# Designing a minibinder against dihydrofolate reductase

The binder covers a patch of dihydrofolate reductase where short helices and their neighbouring loops present nonpolar side chains, bordered by lysines and arginines. The binder itself is a three-helix protein of 74 residues. All structures and binding effects described here are model predictions, not experimental findings.

Target sequence: MIISIIAGMDKNRLIGQGNRLPWRLPADMKHFRRHTLGKPVLMGRKTFESIGKPLPKRTNIILTHGHDYQAEGCVVTHSIEEALDTASGCEEIMVIGGASIYKLFLPRADRLYLTYIHDCFEGDVYFPSFDLADWQEVKRVDYQSDETNQHPYSFLFLHRRSEDAQ

Starting binder: SFDLMKILAMNAKELREAMKILAKRISENEARVAELEKDPTKKNKKEIKRLRREIAQAKAEYDLASEALEDAEN

Modelled complex:
């Protein structure tokens, strides 16, 4: 099973301000939908509560320390192994955040679906630092701003380099 | 305007209702732009620019909801 992370970040790896995105990019939401639809999605409690409901047509997996936590329409799990076992039999699991979940799964991730917003925002939640030398850029698509996407942005698709190929 | 991630979480009934609200908002704002264009003062030109941005945002939300509805119904 492929472990993938999907995340949007600014030039400084900022991913949020509190429980909100500091930018509004409809194109990024279409990208997110396209790459998560029909796949298990894995998130923390705060990310689920920000969305408010399970994402349709996807197995929604919550990883939390709260053993009494319940979320209708979701699978609540309490360990990385339990979360990954919930998605067993699927080809790819999509880790959708937040910051603590990204930090837990980045060492295990095979793929990164990154949206880079080419601007700087004010906020307090960051994607964990990582070494780009460990990752191969498989695809990059660059976009200018437009009427509804007010910042330039890029979609990057990264695969973890094999130790045998290094 | 709608929170974009919450649009992705809507079921088919909620998506249809959101699209109805968005279509009405687009239509009302387009009608307002048309009226303001009849008297293009400096103030009215500024308001037209603001309304066109809101129309574009609502159209983008409508398109996202329309794609999500297609998936939810099939």
């Amino acid at each position: 099973m492929i472990i993938s992370i999907i995340a949007g970040m600014d030039k400084n790896r900022l991913i949020g301000q509190g429980n909100r995105l500091p930018w509004r990019l409809p194109a990024d939401m279409k990208h997110f939908r396209r790459h998560t639809l029909g796949k298990p999605v894995l998130m923390g409690r705060k990310t689920f509560e920000s969305i408010g409901k399970p994402l349709p047509k996807r197995t929604n997996i919550i990883l939390t320390h709260g053993h009494d936590y319940q979320a209708e329409g979701c699978v609540v799990t309490h360990s990385i192994e339990e979360a990954l076992d919930t998605a067993s039999g699927c080809e790819e699991i999509m880790v959708i955040g937040g910051a603590s979940i990204y930090k837990l799964f980045l060492p295990r991730a095979d793929r990164l679906y990154l949206t880079y917003i080419h601007d700087c925002f004010e906020g307090d939640v960051y994607f964990p630092s990582f070494d780009l030398a460990d990752w191969q850029e498989v695809k990059r698509v660059d976009y200018q701003s437009d009427e509804t996407n007010q910042h330039p942005y890029s979609f990057l698709f990264l695969h973890r380099r094999s130790e045998d190929a290094q | 305007s709608f929170d974009l991630m919450k649009i992705l979480a809507m079921n088919a009934k909620e998506l249809r209702e959101a699209m109805k609200i968005l279509a009405k908002r687009i239509s009302e704002n387009e009608a307002r732009v048309a009226e303001l264009e009849k008297d293009p003062t400096k103030k009215n030109k500024k308001e037209i620019k603001r309304l066109r941005r809101e129309i574009a945002q609502a159209k983008a939300e409508y398109d996202l909801a329309s794609e999500a509805l297609e998936d939810a119904e099939n």

At the start, the binder's first helix lays L4, M5 and L8 across target P26, M29, F32 and I51. Its third helix adds L64 against target M29 and K30, and offers acidic side chains to target R24, K30 and R33. Each mutant is made from the best design so far, called the current lead, and is compared with it. Replacements always refer to binder residues.

1. The first mutant is F2→M/E14→M. F2 makes a backbone hydrogen bond to target R24, and E14 a salt bridge with target K53. Per the model, binding moves neither up nor down appreciably, and the starting design remains the current lead. M2 rests on target S50, while M14 lies against K53. New packing may offset the lost polar contacts, since lysine's long hydrocarbon stem can accommodate a nonpolar neighbour.

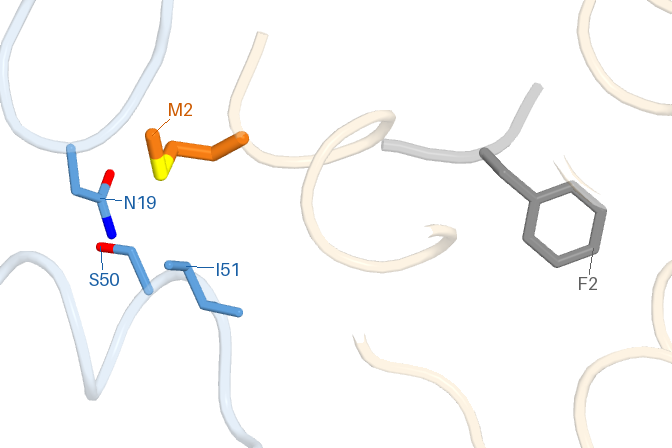
F2→M near target N19, S50 and I51, with the old binder laid onto the new pose; close-ups show old side chains in gray, new ones in orange and target residues in blue. The close-ups each come from a single predicted structure, whose polar contacts are dashed; only those that persist from model to model count as bonds in the text.

2. Next comes F2→H/M10→Y/E67→D/N74→T. F2 bonds to target R24 and E67 bridges target K30 and R33, while M10 and N74 only graze the target. Introduced together, these replacements are predicted to be roughly neutral and are not kept. H2 hydrogen-bonds to target S50 and the N19 backbone, T74 makes a backbone bond to target K57, and Y10 finds no lasting partner. The shorter D67 merely leans on R33, a loss that the new bonds perhaps balance.

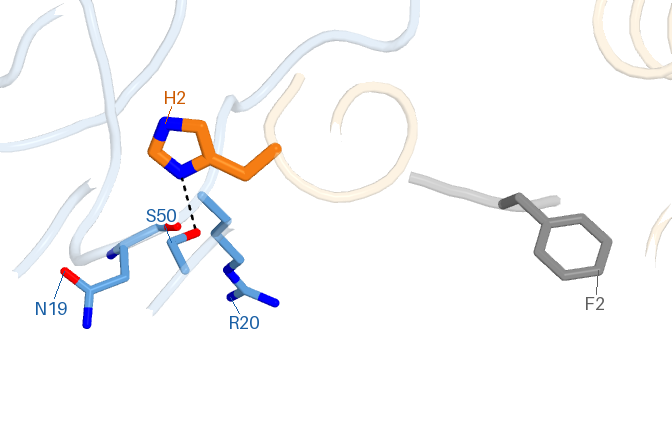
F2→H near target N19, R20 and S50, with the old binder laid onto the new pose.

3. In S1→M/F2→L/E67→D/D71→Y, the residues replaced are S1, which brushes target R24; F2, which bonds to it; and the acids E67 and D71, which both pair with target R33. Predicted affinity is greatly diminished. M1 and L2 make no steady contact, D67 hardly reaches the target, and Y71 lies on target R33 and L37. Leaving R33 without either acid is a plausible cost, though the other replacements may contribute.

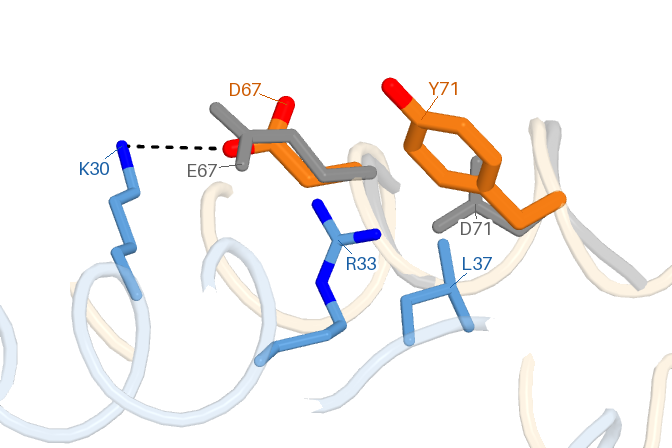
D71→Y and E67→D beside target K30, R33 and L37.

4. E61→N/D63→W alters the third helix, where E61 forms a salt bridge with target R24 and D63 skims target K30. Predicted affinity goes down sharply. N61 still hydrogen-bonds to R24 but has no charge, and W63 finds nothing to settle against. Removing acids that face a positive surface probably weakens the attraction.

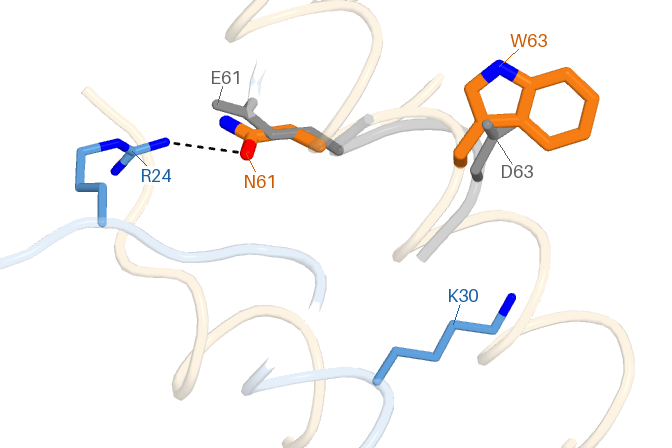
E61→N and D63→W with target R24 and K30.

5. Consider L4→Y/M5→Q/N11→E/E67→L. L4 sits on target R24, P26 and M29, and M5 on M29, F32 and I51. N11 is just within reach of target K53, and E67 pairs with K30 and R33. After these replacements, the binder is predicted to bind more loosely. Y4 shifts to target L25 and M29, Q5 loses M29, and L67 packs against its former charge partners. E11 gains a salt bridge with K53, apparently too little to repay disturbing the nonpolar centre.

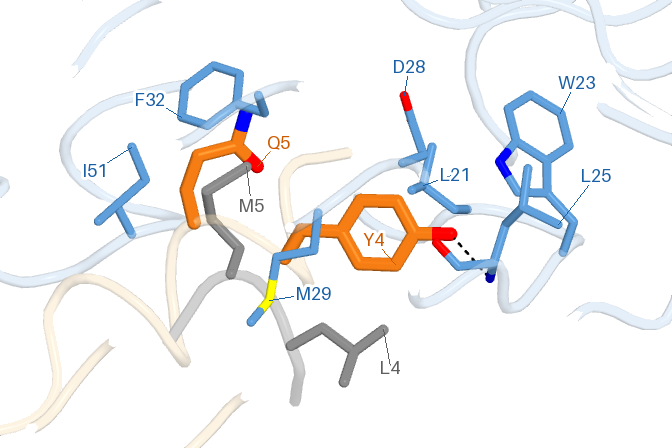
L4→Y and M5→Q among target L21, W23, L25, D28, M29, F32 and I51.

6. F2→L/L8→S changes the residue bonded to target R24 and the leucine resting on target F32 and R33. Modelled binding moves far downward. The mutant has no reliably predicted placement, so its contacts cannot be read. Small, polar serine would be expected to leave a gap where leucine covered F32, but F2→L may share the blame.

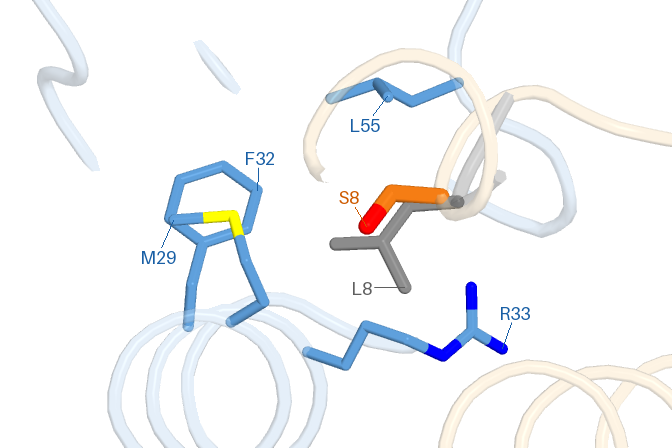
L8→S near target M29, F32, R33 and L55.

7. The next mutant is F2→L/N11→L/E14→A/A68→R. F2 bonds to target R24, E14 pairs with target K53, and N11 and A68 lightly touch K53 and R33, respectively. This combination is a major predicted setback. Again the model cannot place the binder with confidence. Removing an acid and adding an arginine beside target R33 could be electrostatically unfavorable, but no contacts are available to support that reading.

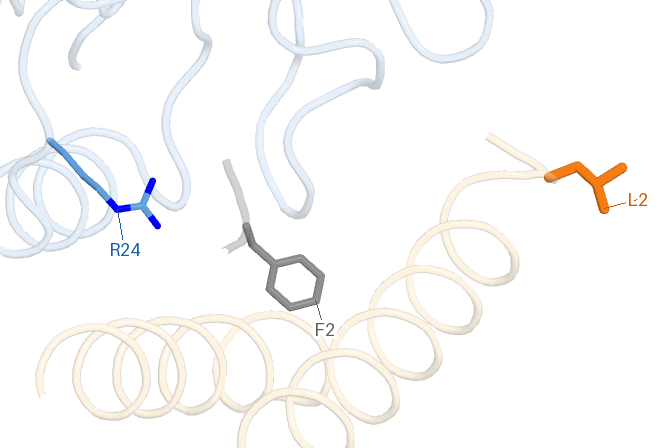
F2→L near target R24, with the mutant laid onto the earlier design's pose.

8. In R53→I/E67→Q, the binder's R53 has no steady partner, while E67 forms salt bridges with target K30 and R33. Computed affinity improves, and this mutant becomes the current lead, carrying both replacements forward. I53 just grazes target E147 and Q150, and Q67 packs against R33. These modest contacts do not explain the gain, although they show that position 67 can do without a negative charge.

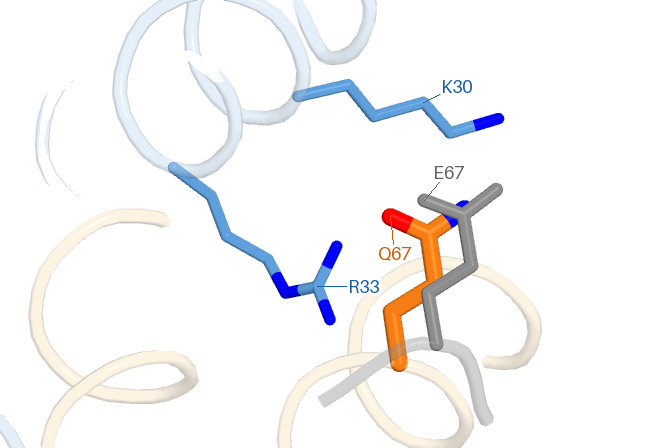
E67→Q beside target K30 and R33.

9. A9→W/Q57→I replaces an alanine lying against target K53 and a glutamine at the edge of target E147, T148 and Q150. Predicted affinity falls steeply. W9 spreads over target F32, I51, K53, P54 and L55 and hydrogen-bonds to the K53 backbone, while I57 makes only glancing contact. Meanwhile, binder M5 loses F32 and I51. The tryptophan seems to displace a well-seated neighbour, so a residue that touches more need not help.

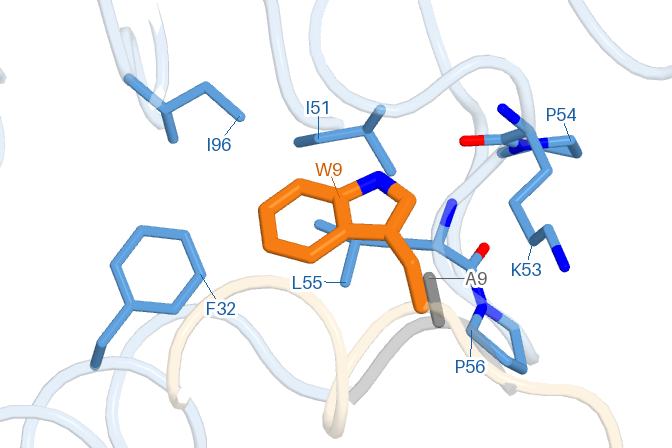
A9→W among target F32, I51, K53, P54, L55, P56 and I96.

10. With L4→V/N74→Q, the residues concerned are L4, on target R24, P26 and M29, and N74, faintly touching target K57. The resulting binder is expected to bind much more loosely. Q74 gains a backbone hydrogen bond to K57, but V4 retains only M29, and binder F2 moves away from R24. Valine, shorter and branched close to the backbone, probably cannot span the surface that leucine covers.

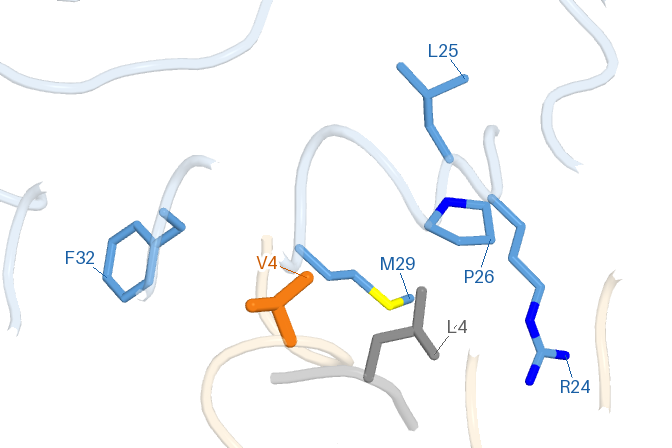
L4→V with target R24, L25, P26, M29 and F32.

11. Now take S1→H/I53→F/D63→E/L64→Y. S1 and I53 make only fringe contacts, D63 pairs with target K30 in the current lead, and L64 rests on target M29 and K30. According to the model, binding drops a long way. H1 stays marginal, F53 meets target Q150, and E63 has no steady partner. Y64 extends to target R33, which binder L8 and Q67 both lose, suggesting that the ring crowds its neighbours.

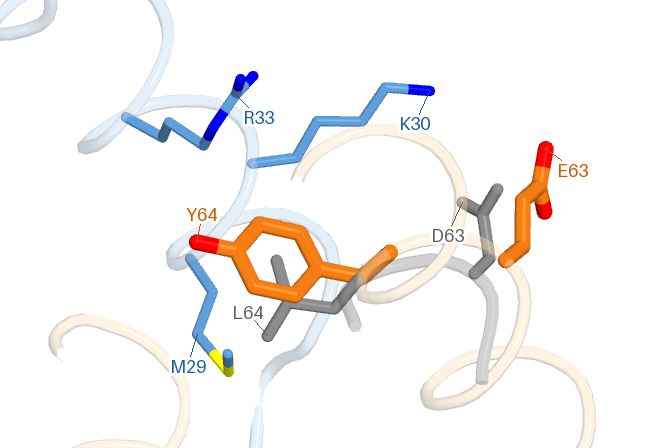
L64→Y and D63→E near target M29, K30 and R33.

12. L4→Y/M5→N replaces the adjacent residues that together cover target R24, P26, M29, F32 and I51. The pair is predicted to be a severe setback, and no dependable bound arrangement emerges. Mutant 5 also combined Y4 with an amide at position 5. Both results suggest that this surface prefers leucine and methionine, though neither separates the two positions.

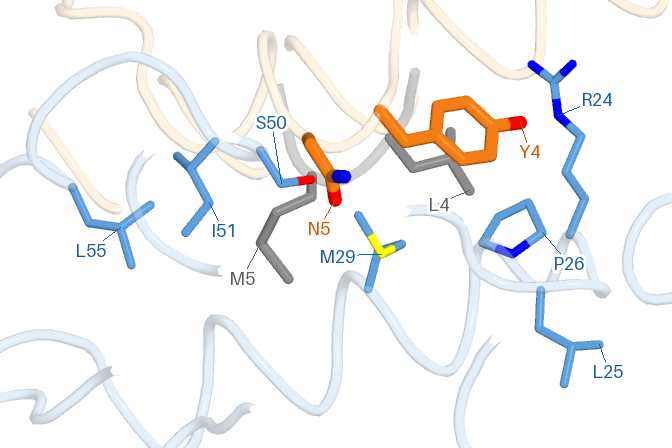
L4→Y and M5→N among target R24, L25, P26, M29, S50, I51 and L55.

13. F2→L/L64→V alters F2, bonded to target R24, and L64, lying on target M29 and K30. Expected affinity is much diminished. L2 makes no lasting contact, and V64 keeps K30 but loses M29, so valine may be too short here. However, every mutant carrying F2→L has fared badly, and its effect has not been isolated.

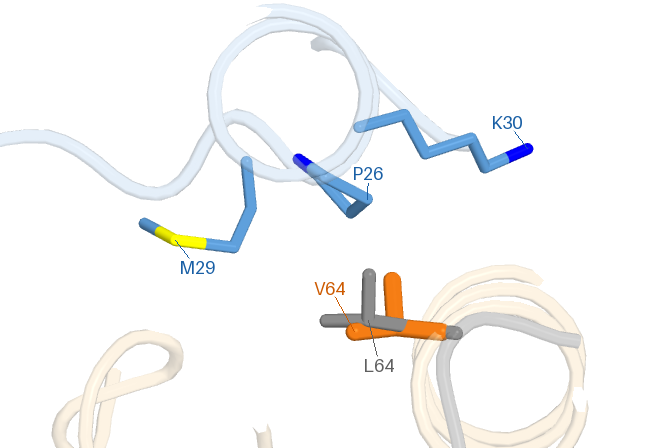
L64→V beside target P26, M29 and K30.

14. In L8→Y/N11→A/A68→S/D71→E, N11 and A68 are peripheral. L8 covers target M29, F32 and R33 in the current lead, and D71 bridges target R33 and R58 while touching L37. Predicted affinity goes far down, and the binder's position becomes too uncertain to assign contacts. Tyrosine's bulk and hydroxyl may fit poorly in the leucine's place, though the longer acid could also matter.

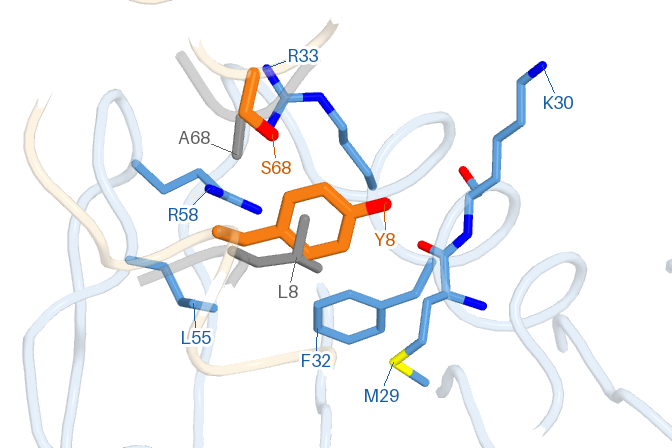
L8→Y and A68→S near target M29, K30, F32, R33, L55 and R58.

15. Next is K6→E/E14→D/A60→S/A68→S. K6 brushes target S50 and I51, E14 pairs with K53, A60 sits on P26 and T148, and A68 skims R33. With these changes, the binder's predicted hold on the target loosens. D14 preserves the salt bridge and S68 stays marginal, but E6 has no steady contact and S60 loses T148. Serine also favors a helix less than alanine does, which may add to the cost.

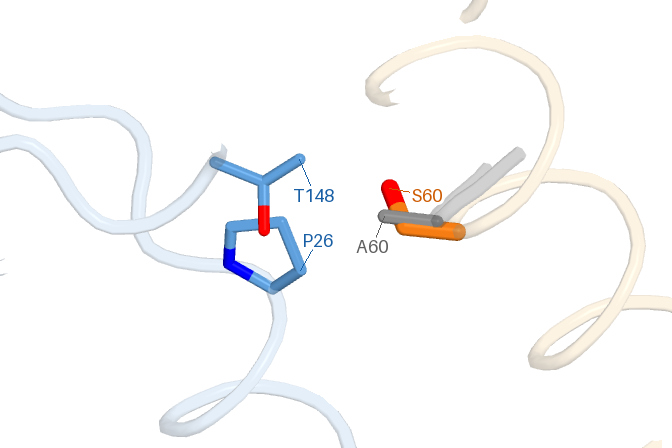
A60→S with target P26 and T148.

16. L8→F/A72→R replaces the leucine on target M29, F32 and R33 and an alanine just touching target P56. In the model, binding moves strongly downward. F8 keeps M29 and F32 but trades R33 for L55, and R72 lies against target K53 and P56. Binder D63 also loses its bridge to K30. The ring may shift the fit, and arginine beside a lysine risks repulsion.

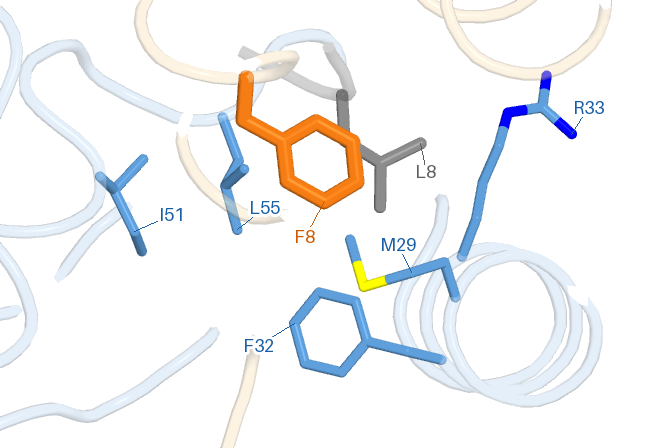
L8→F among target M29, F32, R33, I51 and L55.

17. In K6→Q/L15→A/D63→E/Q67→F, K6 grazes target S50 and I51, L15 has no steady target contact, D63 pairs with K30, and Q67 leans on R33. Together the replacements are a predicted improvement, and all are kept in the new current lead. Q6 hydrogen-bonds to the target's S50 backbone and packs on I51, E63 maintains the K30 bridge, and A15 stays clear. F67 lies across K30 and R33, whose long, positively charged side chains can suit an aromatic ring. The gain plausibly comes from Q6 and F67, but neither is tested alone.

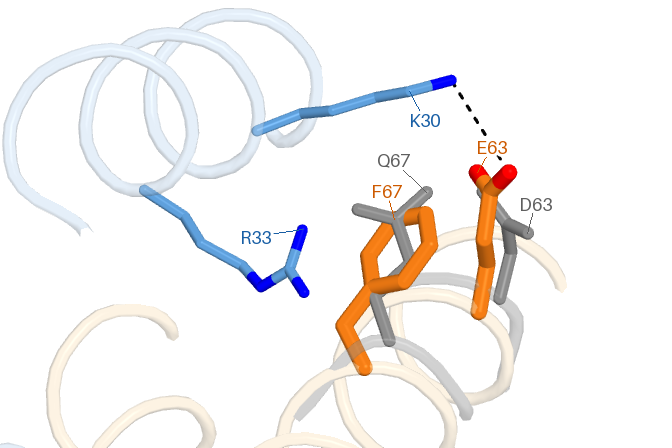
Q67→F and D63→E beside target K30 and R33.

Mutant 17 is the best design overall, with a confidently modelled interface and far better predicted binding than the starting design. Its differences from the start are K6→Q/L15→A/R53→I/D63→E/E67→F.

Final binder: SFDLMQILAMNAKEAREAMKILAKRISENEARVAELEKDPTKKNKKEIKRLRIEIAQAKAEYELASFALEDAEN

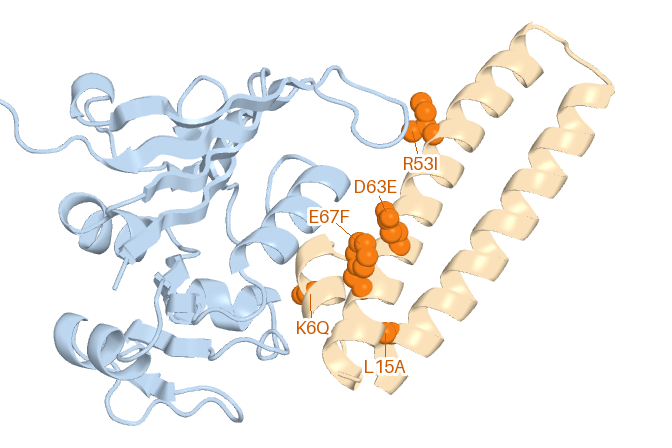
The whole final complex, with the target in pale blue, the binder in pale orange, and side chains that differ from the start as orange spheres.

For this target, the predictions favor a nonpolar centre of closely matched size: binder L4, M5, L8 and L64 over target P26, M29, F32 and I51, with small alanines at binder positions 9 and 60. Every mutant that changed one of these fared worse, although always with other replacements present.

Around that centre, they favor acids facing the target's positive rim: binder E61 to R24, E63 to K30, E70 and D71 to R33, and D71 to R58. Binder E14 pairs with K53, though a mutant with methionine there held level. The best design also has an aromatic ring at binder position 67 and a neutral hydrogen bond donor at position 6, with isoleucine at 53.

The predictions argue against bulky rings, shortened side chains or polar groups in the centre, and against stripping the acids from the rim or adding arginines beside the target's positive charges. Leucine at binder position 2 is also suspect, while methionine and histidine appear tolerated there.